The target is the bromodomain of Arabidopsis thaliana transcription factor GTE10.

Target sequence: YTVASVMKECETLLNRLWSHKSGWPFRTPVDPVMLNIPDYFNVIKHPMDLGTIRSRLCKGEYSSPLDFAADVRLTFSNSIAYNPPGNQFHTMAQGISKYFESGWKSI

Starting minibinder sequence: MTKAEKKALAFLKEFLKIARETMALPFDDDSDTALEAFLEHVDLVLKRYPGVPELDTVAGKTQSKVKTFLARMNQ

Backbone model:
């Protein structure tokens, strides 16, 4: 159980999140102008997305697997916080977050 | 096209690829939710940048296929 081997497992899990049916909204940073949600950055102070996480992971910028998991959790909690219950993106974030936590247990 | 419209075009091209991939997977409740969210996103972009034929072209065929797919799968 080396840090390098755990980070490889993180990469594999990230790739599964990326290709998950509910993963596509989280692949790139939220663009409030394109999506016409100008209050987004008033609500979300720490934006995060799977593309940014992949970049950090590829560049070796995570010193711990726990920092990786924190960014993944932040990605989905932002969507849950911004979007009201019943909203499709809230529901998608809940589902993929549960999927992540299941895979994270094995790491 | 403006710089913003070029960015929106690239965004729509990626969305269309994702929608095709999603429709190719076994259909379930996650598929329905994901494809309905896709249609909402595409519609928001088209409304934000109206009258841009490049956006209409990229979006139109896939929106029609997704809408037909969802209608069939939800009957």

Every structure and effect reported here rests on computational prediction rather than measurement.

The first candidate carries A37Q in helix 2 of the binder, where alanine sits against target W24, Q88 and F89 and has a backbone hydrogen bond with Q88. In this binder, A37Q is predicted to reduce binding, so the starting design remains the current lead. The variant cannot be placed reliably on the target, possibly because glutamine is too long and polar for a site between aromatic rings.

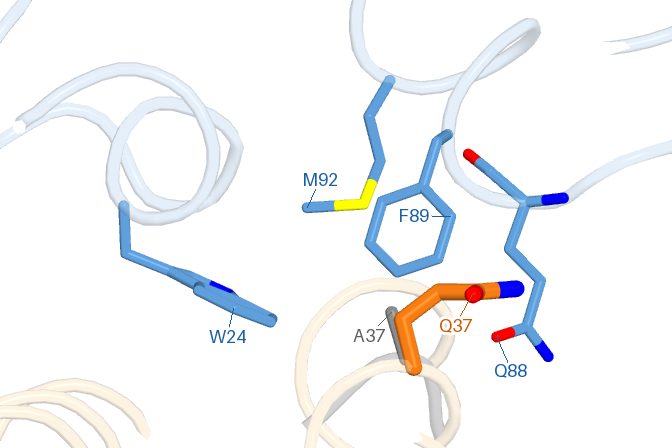
A37Q is overlaid on the earlier design's pose, with the old side chain gray, the new one orange and target W24, Q88, F89 and M92 blue. Dashes in these pictures mark polar contacts in a single prediction; a bond that most other predictions lack is treated as absent in the text.

F15L+E40I alters a helix 1 phenylalanine that rests on target W24 and a helix 2 glutamate that grazes target Q88. Swapped into the current lead, the pair boosts predicted binding and is carried forward. L15 keeps the W24 contact, and I40 lies against target Q88 and F89. Binder E36 gains contact with Q88, while binder A37 loses its packing and hydrogen bond there. Better nonpolar cover for F89 is a plausible benefit, but neither substitution is tested alone.

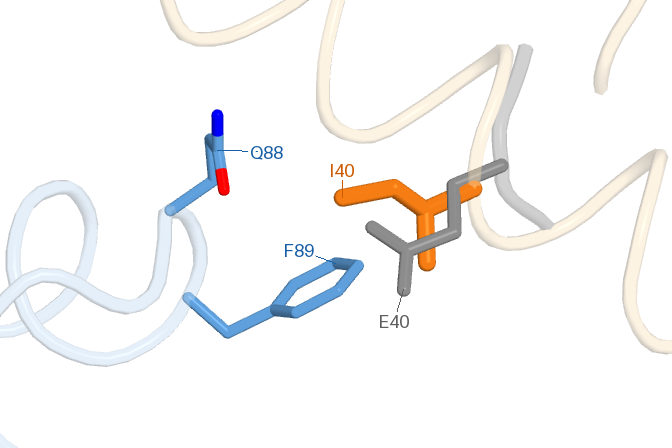
E40I is shown with target Q88 and F89.

F38V shrinks a helix 2 residue that only brushes target W24. With the current lead as the baseline, it raises predicted affinity and is retained. Although smaller, V38 makes fuller contact with W24, which suggests that a compact side chain lets the helix settle against the indole ring.

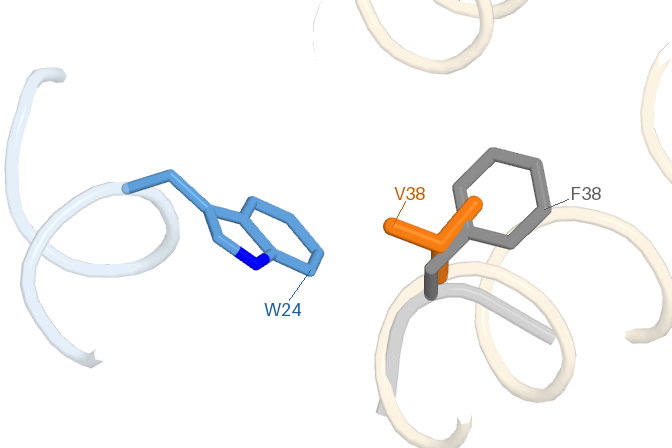
F38V is shown beside target W24.

F11V+Y49I replaces two binder aromatics: F11 in helix 1, which contacts target M34, and Y49 in a loop, which skims target V33. In this binder, the pair sharply reduces predicted binding and is dropped. No dependable bound arrangement emerges. The smaller side chains may leave this hydrophobic patch poorly covered, though their separate effects are unknown.

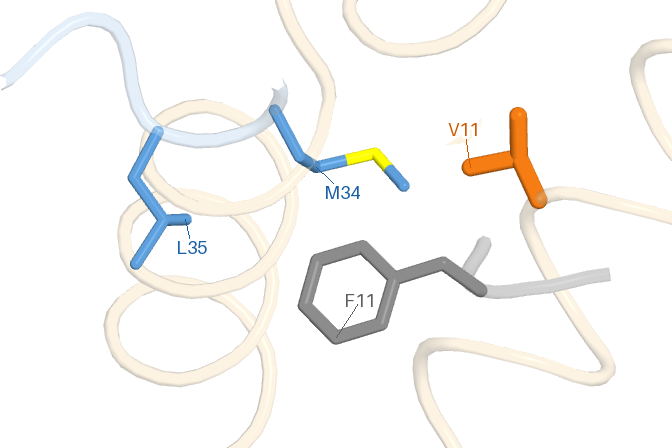
F11V is overlaid on the earlier design's pose near target M34 and L35.

A34M lengthens a helix 2 alanine that touches target K21 and has a backbone hydrogen bond with target W24. Introduced into the current lead, it severely impairs modelled binding and is not kept. The binder's position becomes uncertain. A backbone that approaches the target this closely probably leaves little room for methionine.

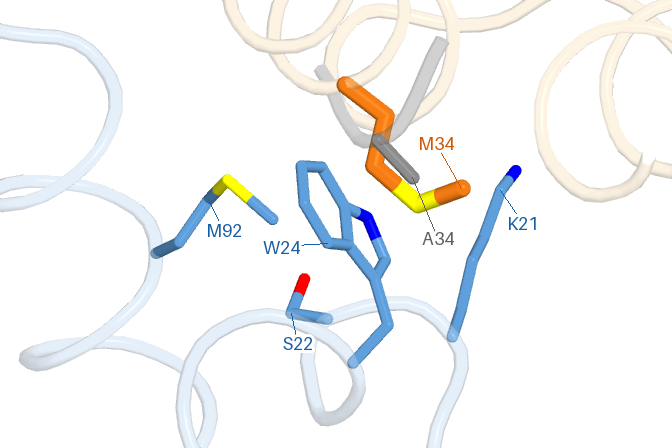
A34M is shown with target K21, S22, W24 and M92.

V45D puts an acid in place of a helix 2 valine in marginal contact with target M34. Relative to the current lead, it greatly lowers predicted affinity, and valine stays. The model offers no reliable complex. A carboxylate beside a nonpolar methionine could lose hydration without gaining a partner, and aspartate may also weaken the helix.

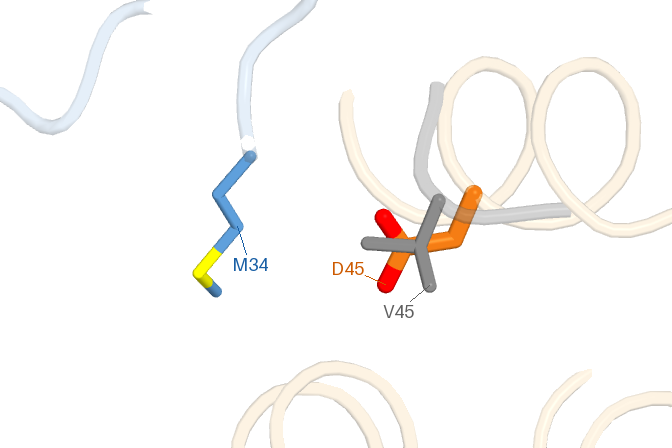
V45D is shown beside target M34.

R48F exchanges a helix 2 arginine, here lightly touching target V33 and M34, for an aromatic residue. In this binder, R48F is predicted to reduce binding greatly and is discarded. No well-defined binding mode is found. The arginine's slight contacts do not explain so large a loss, although its charge or hydrogen-bonding ability may matter.

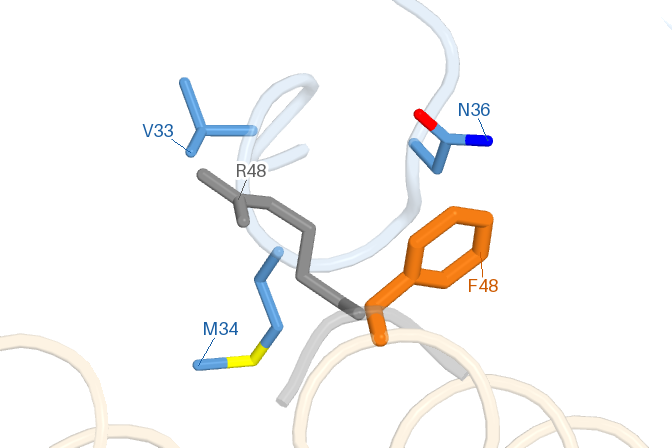
R48F is shown with target V33, M34 and N36.

D30E adds a methylene to a helix 2 aspartate lying against target K21. Swapped into the current lead, it strongly boosts predicted binding and is adopted. E30 still contacts K21, while binder A34 no longer does. Elsewhere, binder F11 and L44 gain contact with target L35, and binder T33 with target T91. Since the charge is unchanged, the longer reach may let the acid stay near the lysine while the rest of the binder seats more fully.

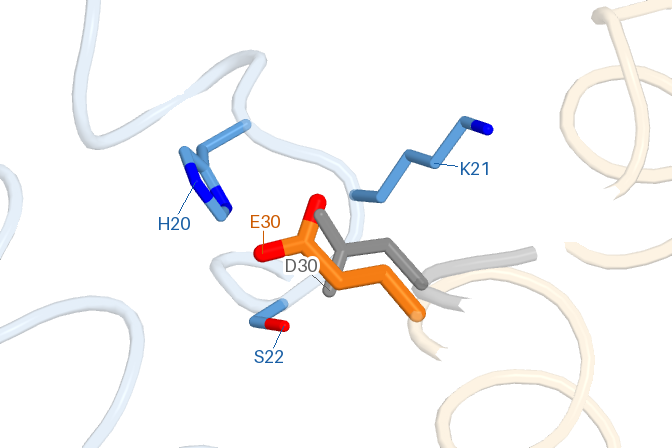
D30E is shown with target H20, K21 and S22.

L15V shortens the helix 1 leucine that rests on target W24. With the current lead as the baseline, it lowers expected affinity steeply, so leucine is retained. V15 hardly reaches W24, and binder F11 and T33 lose target L35 and T91, respectively. Valine appears too short for a gap that both leucine and phenylalanine span.

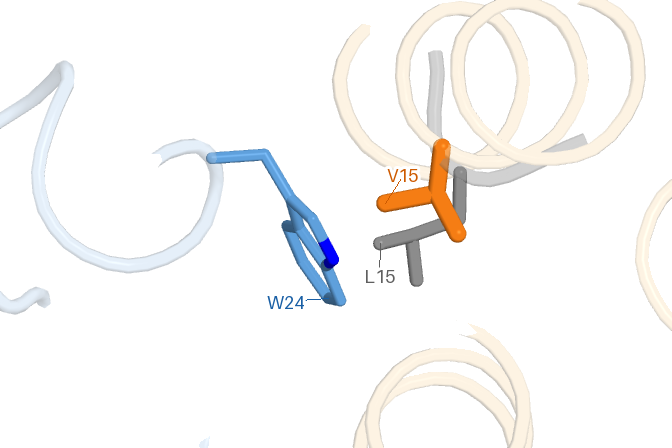
L15V is shown beside target W24.

A37G removes the binder methyl group now nestled among target W24, F89 and M92. In this binder, the substitution reduces predicted binding and is set aside. G37 makes only glancing contact with target W24, Q88 and F89, and binder L44 loses target L35. The methyl probably fills a small hollow, and glycine may also loosen the helix.

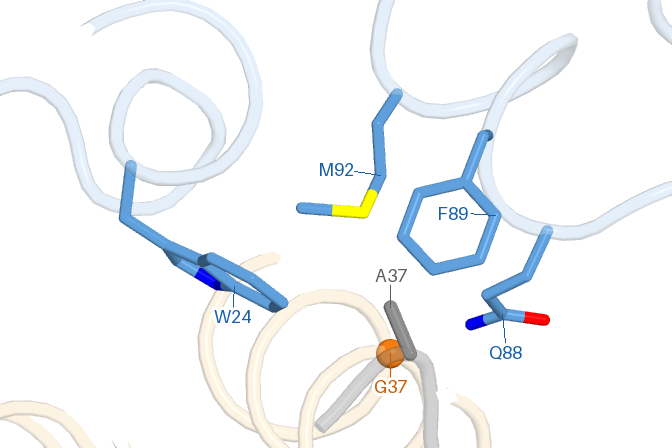
A37G is shown with target W24, Q88, F89 and M92.

V38W places an indole where the binder's valine meets target W24. Introduced into the current lead, it severely impairs predicted binding, and valine stays. W38 still touches W24, but binder F11 loses target L35 and binder R48 loses target N36. Together with the phenylalanine result, this suggests that a bulky ring here disturbs the fit farther along the interface.

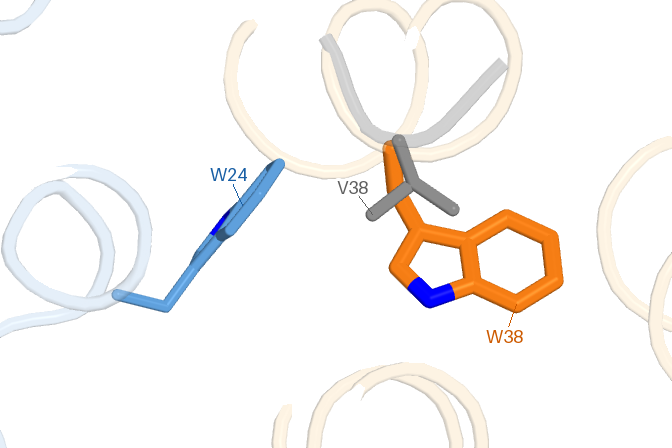
V38W is shown beside target W24.

R48M replaces an arginine that, in the current lead, lies along target V33, M34 and N36 and hydrogen bonds to the V33 backbone. Against that baseline, it greatly lowers computed affinity and is not kept. M48 retains only the N36 contact, and binder T33, E36 and Y49 lose their packing with target T91, Q88 and M34, respectively. Neither methionine nor phenylalanine has a side chain that can donate the hydrogen bond, so the guanidinium group likely anchors this end of the helix.

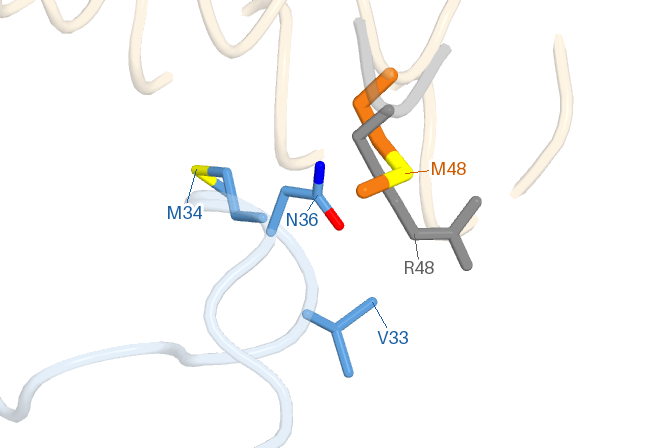
R48M is shown with target V33, M34 and N36.

E36D shortens a helix 2 glutamate that both touches and hydrogen bonds to target Q88. In this binder, E36D sharply reduces modelled binding and is dropped. D36 has no consistent contact with the target, and binder T33 loses target Q88 and T91, while binder F11 loses target L35. The same charge on a shorter arm apparently cannot reach Q88.

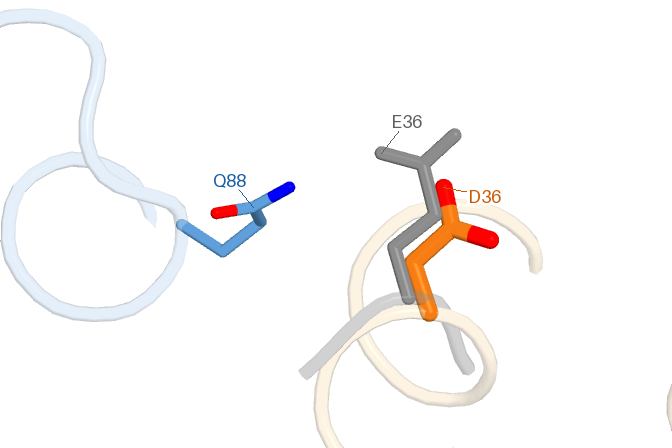
E36D is shown beside target Q88.

I18V+A34M changes two binder neighbors of target W24: I18 in helix 1 leans on it, and A34 shares a backbone hydrogen bond with it. Swapped into the current lead, the pair is predicted to impair binding severely and is discarded. The variant has no trustworthy placement. A34M alone is very damaging in an earlier lead and could account for this result, leaving the effect of I18V unresolved.

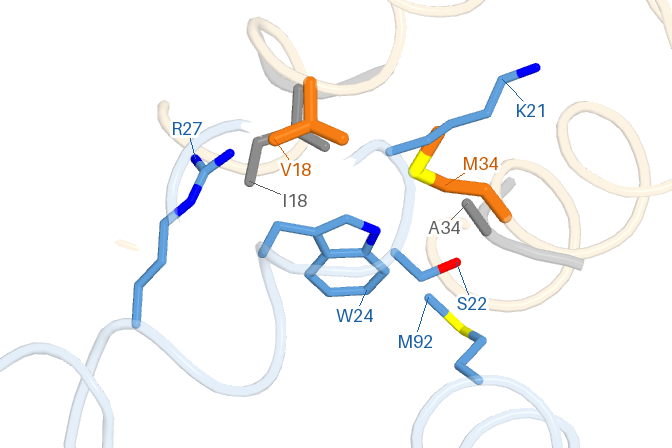
I18V+A34M is shown with target K21, S22, W24, R27 and M92.

A37T introduces a branched, hydroxyl-bearing side chain where the binder's alanine meets target W24, F89 and M92. With the current lead as the baseline, it greatly lowers predicted affinity, and alanine stays. T37 keeps those contacts and adds backbone and side-chain hydrogen bonds with target Q88. However, binder T33 loses target Q88 and T91, and binder F11 loses target L35. The extra bulk seems to cost more in overall fit than the hydrogen bonds return.

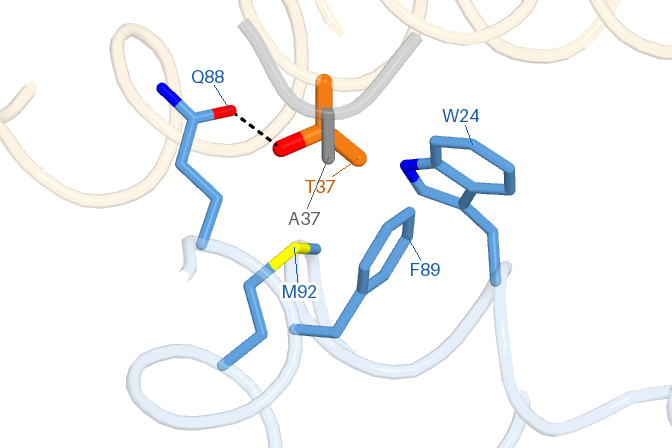
A37T is shown with target W24, Q88, F89 and M92.

K7L+I18L places leucines at two helix 1 sites, where K7 forms a salt bridge with target D31 and I18 contacts target W24. In this binder, the pair strongly reduces expected binding and is set aside. The bound geometry is too uncertain to assign contacts. Loss of the charge pair, a changed shape beside W24, or both could be responsible.

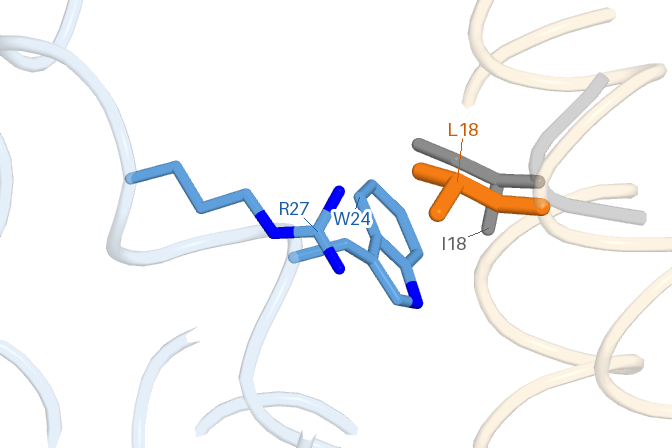
I18L is shown with target W24 and R27.

L44R puts a long, charged side chain in place of a helix 2 leucine that touches target L35. Introduced into the current lead, it boosts predicted binding and is carried forward. R44 keeps the L35 contact, presumably through its aliphatic stem, while binder E30 loses contact with target K21. The contacts do not explain the gain, although a charged tip may suit a partly exposed site.

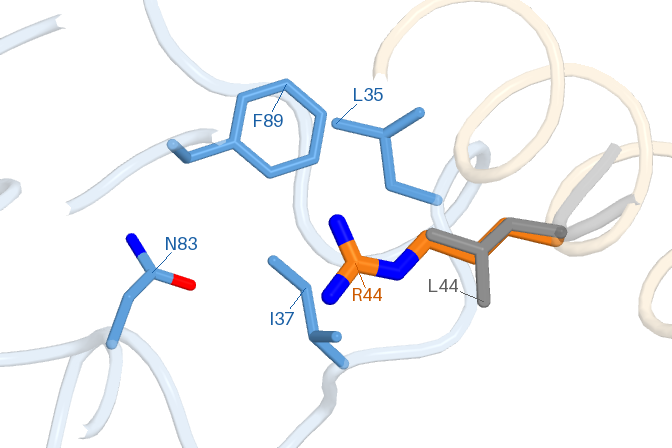
L44R is shown with target L35, I37, N83 and F89.

A37W installs the largest side chain where the binder's alanine now contacts target W24 and F89. Relative to the current lead, it lowers computed affinity steeply and is not adopted. No convincing complex is predicted. As with glutamine and threonine, the likely difficulty is a lack of space.

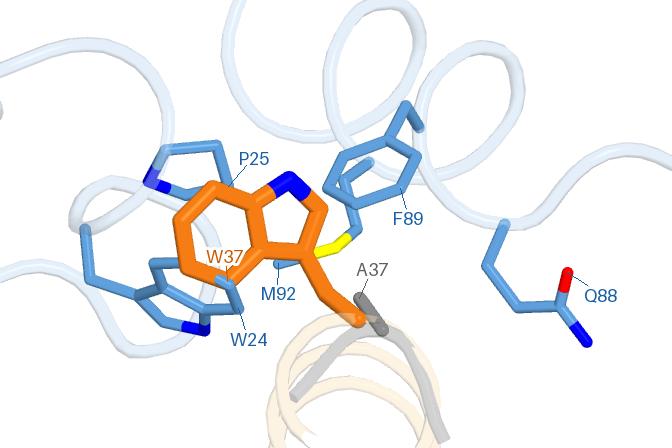
A37W is overlaid on the earlier design's pose near target W24, P25, Q88, F89 and M92.

The best design of the series carries F15L+D30E+F38V+E40I+L44R. Its interface is modelled with confidence, and it is predicted to bind far better than the starting minibinder.

Final sequence: MTKAEKKALAFLKELLKIARETMALPFDDESDTALEAVLIHVDRVLKRYPGVPELDTVAGKTQSKVKTFLARMNQ

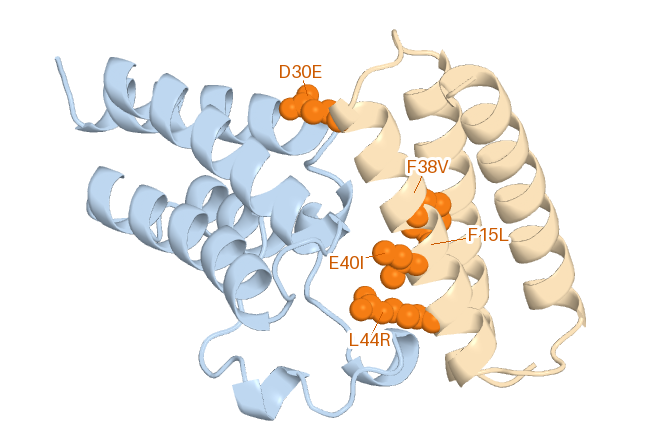
The final complex is shown with the target pale blue, the binder pale orange and the side chains that differ from the start as orange spheres.

Overall, the predictions favor a binder that surrounds target W24 and F89 with closely sized, mostly nonpolar side chains. Binder L15, I18 and V38 meet W24, I40 meets F89, and A37 and H41 touch both. Position 15 favors leucine's reach over valine, whereas position 38 favors valine over a large aromatic ring. Alanine is preferred at position 37 over every smaller or larger residue tried, and over methionine at position 34.

Around this core, the models favor long polar side chains: glutamate at binder position 30 near target K21, glutamate at 36 to reach target Q88, arginine at 44 over target L35, and arginine at 48 to bond with the target V33 backbone. The best design also keeps binder F11 and Y49 on target M34 and binder K7 paired with target D31, although these are changed only in combinations. Binder L25, P26, D28 and S31 hold target K21, and binder T33 lies against target Q88, T91 and M92, but none of these is varied.

The predictions argue against bulk at binder positions 34, 37 and 38, glycine at 37, shorter side chains at 15, 30 and 36, aspartate at 45 and nonpolar replacements at 48. They also favor keeping the whole interface seated over gaining a local hydrogen bond.